How does a small helical protein grip a surface made largely of loops, where exposed backbone groups lie among aromatic, aliphatic and charged side chains? That is the problem posed by this site on a deacetylase PdaC domain-containing protein from Bacillaceae. Every structure and every effect on binding described here comes from computation, not experiment.

The target sequence: MRKFIYYFFIIIMTSSINMATFKNVNAGTKDEIQVNSLARHIKITEQKLNNAPIKYPQISGALNQAAQQKINNLLKQGAELANNNRLKLLEDEKEAKAKWDSSQGPWRPYEYVFTYKVLYNNLDKLSVIYNEYSYTGGAHGMTIGTTFNFDVKKGEVVPLSNLINGNTKPVQEYAYQQLQKKYKGYVLIKSPNEIDLTDKNRLWAFDHAGIKLIFKEYEVAAYAAGMPEVFIPIQVYQ

The starting minibinder, 76 residues long: MAISEEERERLIEALGEAALRAYRAGRYGKLGDERDVDEEVKAALRRILKEKFPDSPALSDPELFDREIEPLMAIV

Structure prediction before any mutation:
Amino acid sequence: MRKFIYYFFIIIMTSSINMATFKNVNAGTKDEIQVNSLARHIKITEQKLNNAPIKYPQISGALNQAAQQKINNLLKQGAELANNNRLKLLEDEKEAKAKWDSSQGPWRPYEYVFTYKVLYNNLDKLSVIYNEYSYTGGAHGMTIGTTFNFDVKKGEVVPLSNLINGNTKPVQEYAYQQLQKKYKGYVLIKSPNEIDLTDKNRLWAFDHAGIKLIFKEYEVAAYAAGMPEVFIPIQVYQ
Amino acid sequence: MAISEEERERLIEALGEAALRAYRAGRYGKLGDERDVDEEVKAALRRILKEKFPDSPALSDPELFDREIEPLMAIV
Repeated sequence: MRKFIYYFFIIIMTSSINMATFKNVNAGTKDEIQVNSLARHIKITEQKLNNAPIKYPQISGALNQAAQQKINNLLKQGAELANNNRLKLLEDEKEAKAKWDSSQGPWRPYEYVFTYKVLYNNLDKLSVIYNEYSYTGGAHGMTIGTTFNFDVKKGEVVPLSNLINGNTKPVQEYAYQQLQKKYKGYVLIKSPNEIDLTDKNRLWAFDHAGIKLIFKEYEVAAYAAGMPEVFIPIQVYQ
Repeated sequence: MAISEEERERLIEALGEAALRAYRAGRYGKLGDERDVDEEVKAALRRILKEKFPDSPALSDPELFDREIEPLMAIV
């Protein structure tokens, strides 16, 4: 005789209350639940701009093709803006070299390098960073970062403020402590309130169980620390 | 002549402050000729040394200043 165990799920739909009282009857094994929770990567392919040494990412296989196109357009536009910066650097080098006094030493050629990295790709969340390195004759080069953080289902940019939802001080305090641990001896800022979480150009990424804050060169630490990164657990800003 | 570890730490602190001032003034993050920024940072460094460490030998010895600061400019 088979014993049937019935789980009854009562869905009470009101204008202000969503039912959260039913159990997932498909949670029969841990392996099935774990696979489902891990299985939402978007496919990344690499493209190259015509007549430029700039390679950038594109996505494919999204369920919403309009959302995919929005994301791909933003990623390409970012690469095109970077190429405009590269071309400007080449123009500036021509002008600077024409004025160069050889008694100051040999000309040191300008350099430009564009790279990207996929920082997070899971659960219909995508984070990408573009890095533009330039050298223009000083003691060292500089890197300018740009981060993209997308909701892949909607094809929308996610602002950091949606995640931290007014919990600015706890995030600043946690980040400051982590900077002091991770980059001991290089930190230039003296208090947590010098960490600007409201800048529209704030570098950040999705991460597992939280977010990653990324800092521009010199923003919080000396050049040798590069672009510092700290992980902020979700519990800090929930 | 090597400077003391204490004087080296003073130079690093002062140079870090000078670089942070330049960053906040919007001098970094431009794709352009950074030699002008380096000279502004060195000028700010001399002012900070005069304020905080007026006995620094880097203020009175141009050869020491150039020798010790150039390597630090690459890392600080």

Each step mutates the parent sequence, meaning the best design so far.

The first mutation is E34L, and the way I see it, the prediction is a large loss for binding. Glu34, in the binder's second helix, hydrogen-bonds through its backbone to target Thr136. With leucine, the binder cannot be placed reliably, so there are no new contacts to explain the loss.

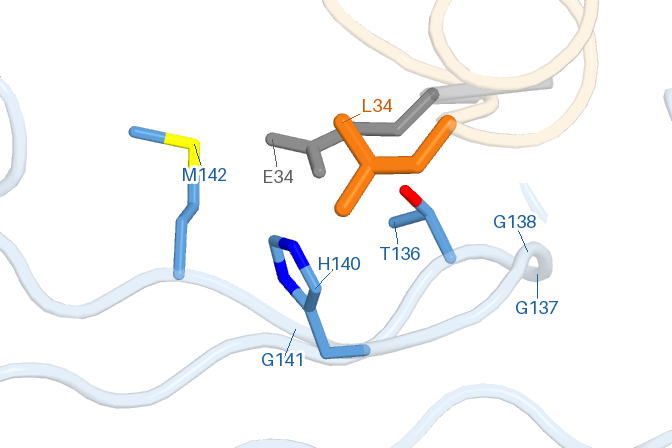
E34L near target Thr136, Gly137 and His140, with the old side chain gray, the new one orange and target residues blue. In every panel, a dashed line is a polar contact in that particular model; the discussion ignores those that don't recur across predictions.

Here's the takeaway for D33N with E34G: predicted binding improves. Binder loop residue 33 only grazes the target before and after. Gly34 makes two backbone hydrogen bonds to target Thr136, and binder Asp38 gains contact with target Gly138. Glycine's small size and flexibility may let the backbones fit together, though neither mutation is tested alone. Both enter the parent sequence.

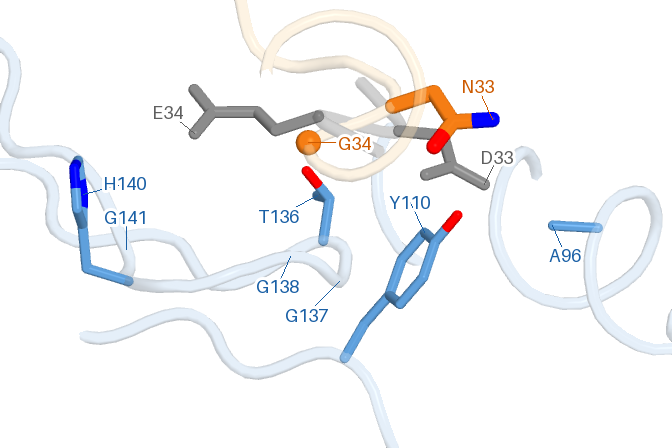
D33N and E34G near target Tyr110, Thr136 and Gly138.

Incorporating M73L is expected to reduce affinity sharply. Met73, in the binder's third helix, only brushes target Ala139 and His140, yet leucine leaves no dependable model of the complex. Such light contacts do not explain the result.

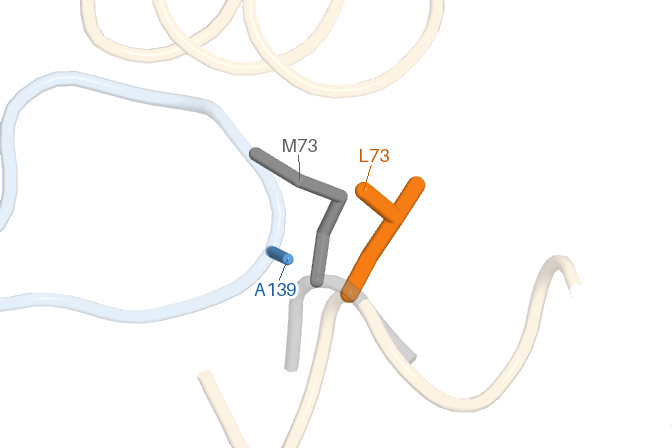
M73L beside target Ala139.

In this binder, V76F reduces modelled binding. The terminal valine rests against target Phe8 and shares a backbone hydrogen bond with target Tyr223. Phenylalanine instead touches target Ala222, and its backbone bonds to target His140 and Tyr218. The larger ring seems to push the tail out of a preferable arrangement.

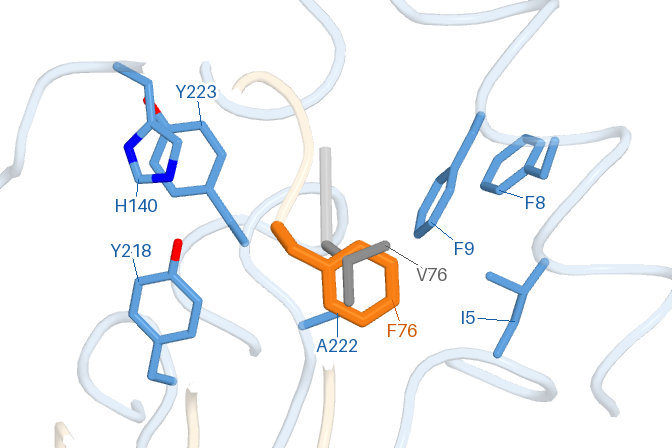
V76F among target Phe8, His140, Tyr218, Ala222 and Tyr223.

I read L31F as a predicted gain for binding. Leu31, in a binder loop, lies against target Asn85 and Ile144. Phenylalanine keeps both and also reaches target Leu89, Tyr112, Glu132 and Ser134, suggesting that a broad ring better fills this space between helix and strands. Phe31 is carried forward.

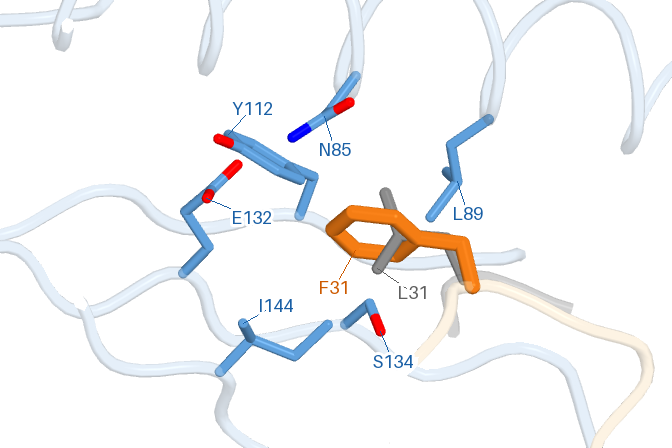
L31F among target Asn85, Leu89, Tyr112 and Ile144.

The takeaway for R8W is that computed binding deteriorates severely. Arg8, in the binder's first helix, has no lasting target contact. Tryptophan finds target Ile12, but the binder shifts. Despite new contacts, including a salt bridge from binder Glu13 to target Lys190, binder Leu20, Tyr23 and Arg24 lose target Leu188, Glu219 and Glu194, respectively. The trade apparently costs more than it returns.

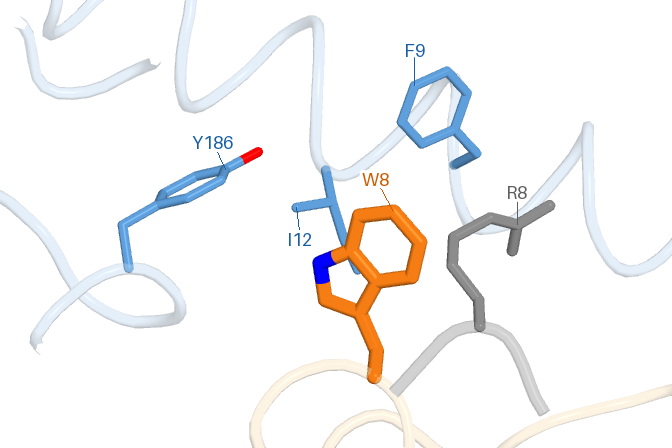
R8W near target Phe9, Ile12 and Tyr186, with the old binder laid onto the new pose.

Incorporating A19N is predicted to boost affinity. Both side chains sit against target Tyr218 from the first helix, and binder Tyr23 now also contacts target Lys216. A small amide plausibly suits tyrosine, which offers both a ring and a polar hydroxyl. Asn19 joins the parent sequence.

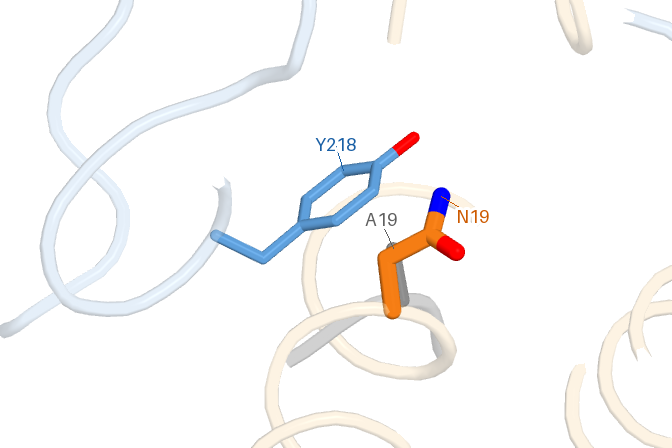
A19N beside target Tyr218.

In this binder, D38V weakens predicted binding. From the second helix, Asp38 touches target Gly138 and hydrogen-bonds to the backbone of target Ala139. Valine keeps the touch, but its hydrocarbon side chain cannot accept a hydrogen bond, which probably accounts for the loss.

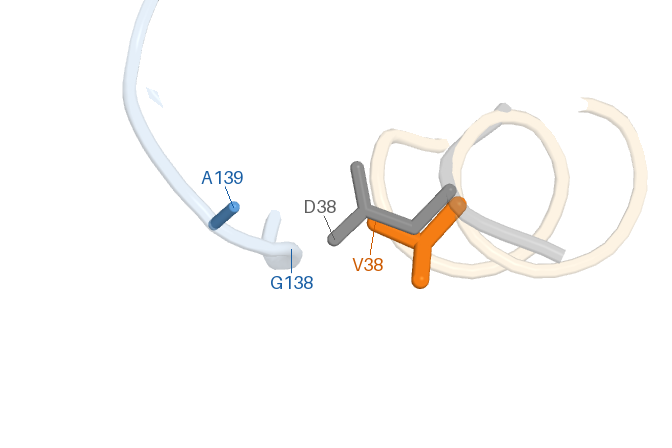
D38V beside target Gly138 and Ala139.

As I see it, K30R is a gain for modelled binding. Binder loop residue Lys30 only skims target Met142 and Ile144. Arginine lies against target Asn85 and Ile144 and forms a salt bridge with target Glu132, likely helped by its long reach and flat, charged tip. Neighboring binder Phe31 gives up target Tyr112, Glu132 and Ser134 while gaining target Lys88, so one mutation can reshape another's contacts. Arg30 is kept.

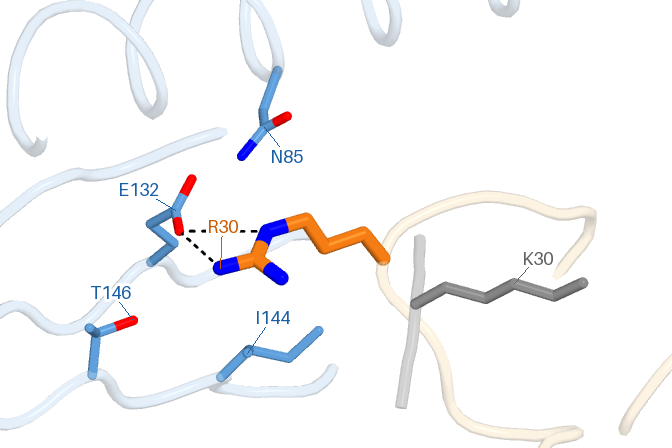
K30R among target Asn85, Glu132, Ile144 and Thr146.

Here's the takeaway for E9Q: predicted binding holds steady. Glu9, in the binder's first helix, scarcely reaches target Arg2, and glutamine has no consistent partner. The charge seems to contribute little, and the parent sequence stays as it is.

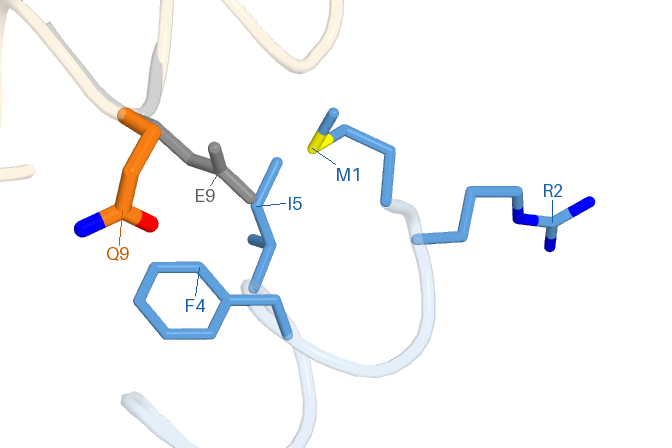
E9Q near target Met1, Arg2, Phe4 and Ile5.

Incorporating R35T is not expected to alter affinity appreciably. Arg35, in the binder's second helix, leans on target Trp100 and Gly137, whereas threonine hydrogen-bonds to the backbone of target Gly138. One interaction may offset the other, and the mutation is not adopted.

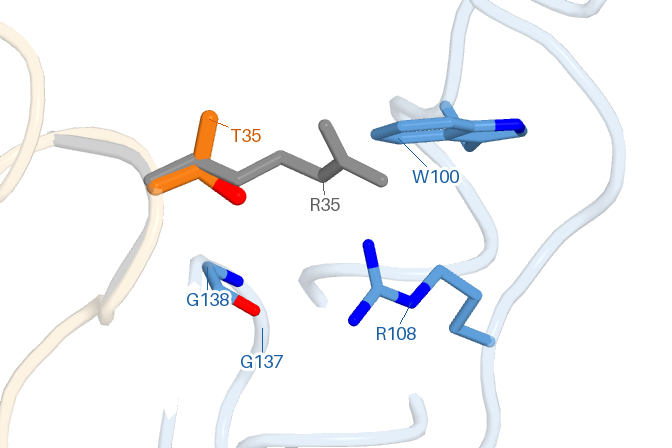
R35T near target Trp100, Arg108, Gly137 and Gly138.

In this binder, I75M leaves computed binding about the same. Methionine at this third-helix position loses isoleucine's contact with target Phe8 but preserves the backbone hydrogen bond to target Ala224. The main chain may matter more than the side chain here. The parent sequence retains Ile75.

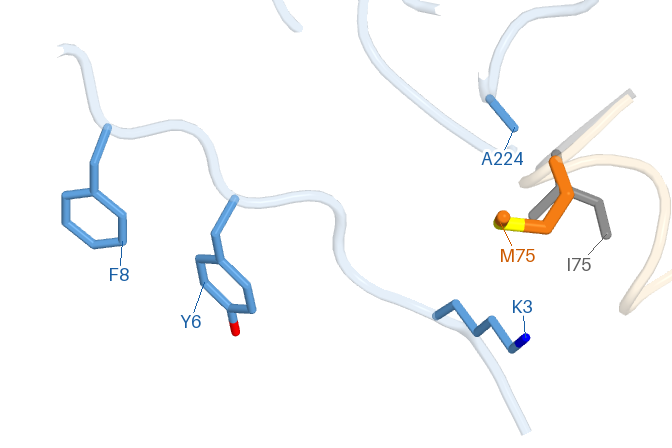
I75M near target Tyr6, Phe8 and Ala224.

The way I see it, L20Q is a major predicted loss for binding. Leu20, in the binder's first helix, meets target Leu188. Glutamine keeps that contact and adds hydrogen bonds to the backbone of target Tyr218 and Glu219, so the contacts alone do not explain the drop. Perhaps those bonds cannot repay the cost of stripping water from an amide.

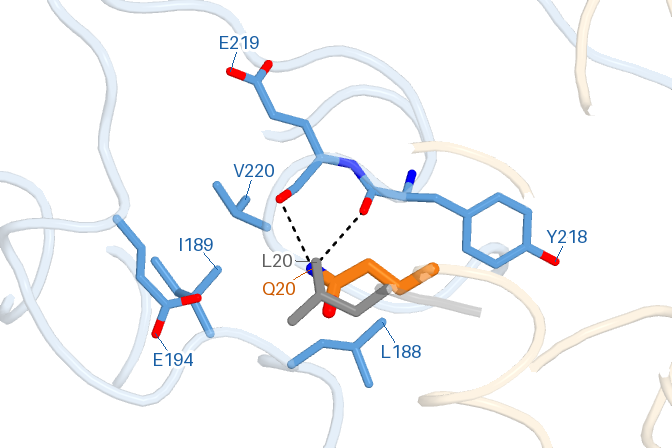
L20Q among target Leu188, Tyr218 and Glu219.

For G16L, the takeaway is that modelled binding deteriorates. Gly16, also in the binder's first helix, hardly meets target Leu188. Leucine presses against target Leu188 and Ala222, while binder Glu9 and Ile12 pick up target Tyr6 and Phe9. More contact does not help in this step, possibly because the bulk disturbs how the helix sits.

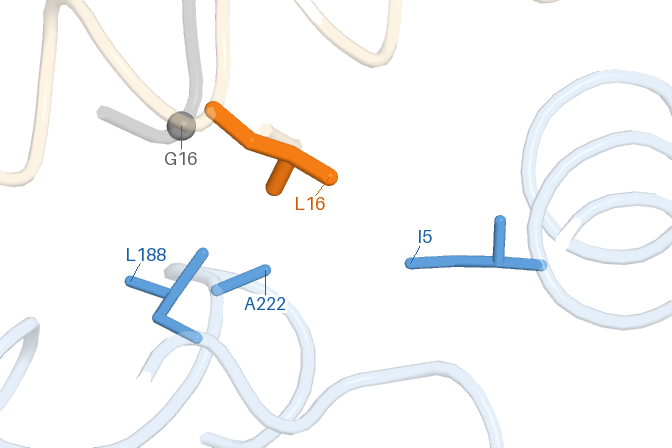
G16L near target Ile5, Leu188 and Ala222.

Incorporating E9D is predicted to leave affinity essentially unchanged. The shorter acid swaps a faint contact with target Arg2 for contact with target Met1. As with glutamine, this suggests a peripheral position, and the binder keeps Glu9.

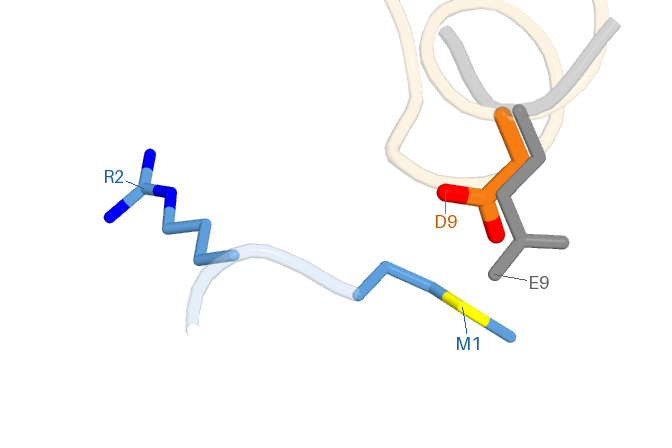
E9D beside target Met1 and Arg2.

In this binder, R24W greatly reduces predicted binding. Arg24, in the binder's first helix, forms a salt bridge with target Glu194. Uncharged tryptophan makes only glancing contact with that acid, so the missing charge pair is the likely cause.

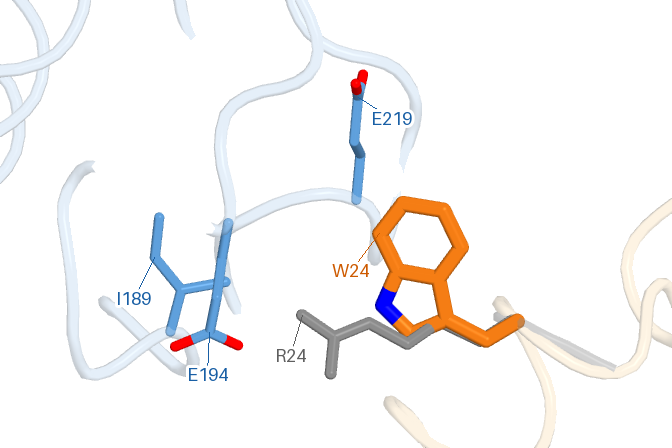
R24W near target Ile189, Glu194 and Glu219.

I read M73E as a large loss for computed binding. Binder Met73 lightly touches target Ala139, His140 and Tyr218, and glutamate yields no trustworthy placement. Since hydrophobic leucine also fares badly, charge cannot be the whole explanation. Methionine's flexible, nonpolar chain may support the binder's own fold, though the contacts do not show this.

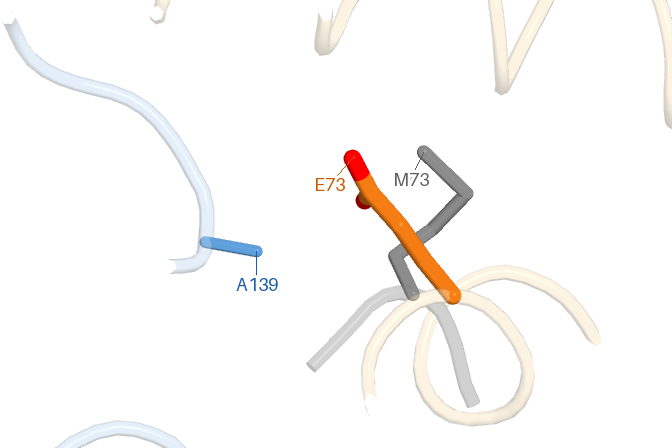
M73E beside target Ala139.

The best design overall carries A19N, K30R, L31F, D33N and E34G, and is predicted to bind far better than the start. Its interface is modelled with confidence and includes a hydrogen bond from binder Asn19 to target Tyr218.

Its sequence: MAISEEERERLIEALGEANLRAYRAGRYGRFGNGRDVDEEVKAALRRILKEKFPDSPALSDPELFDREIEPLMAIV

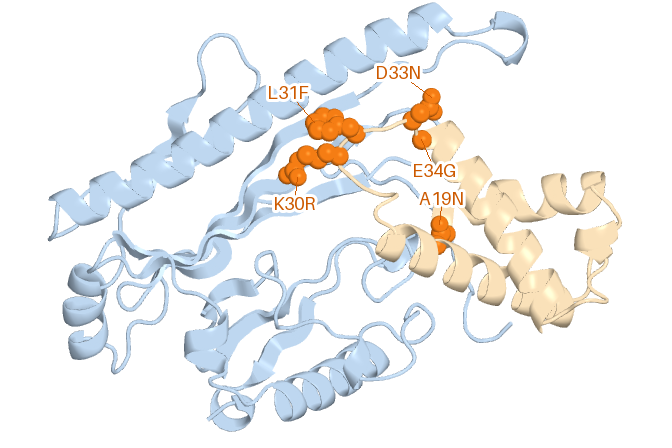
The whole final complex, with the target pale blue, the binder pale orange and side chains that differ from the start as orange spheres.

The predictions favor a binder whose first helix offers a small amide at 19 for target Tyr218, leucine at 20 for target Leu188, and a positive charge at 24 for target Glu194. Binder Tyr23 and Tyr28, never mutated, add aromatic contact with target Tyr218. In the following loop, the models prefer arginine at 30 for target Glu132 and an aromatic ring at 31 beside target Asn85.

Elsewhere, they favor hydrogen bonds to the target's loop backbone: binder Gly34, introduced with Asn33, to target Thr136; binder Asp38 to target Ala139; and the main chain of binder Ile75 and Val76 to target Ala224 and Tyr223. Binder positions 9, 35 and 75 tolerate the substitutions tried. The predictions argue against large side chains at 16 and 76, tryptophan at 8 or 24, a polar residue at 20, hydrophobic ones at 34 and 38, and exchanging Met73 for leucine or glutamate.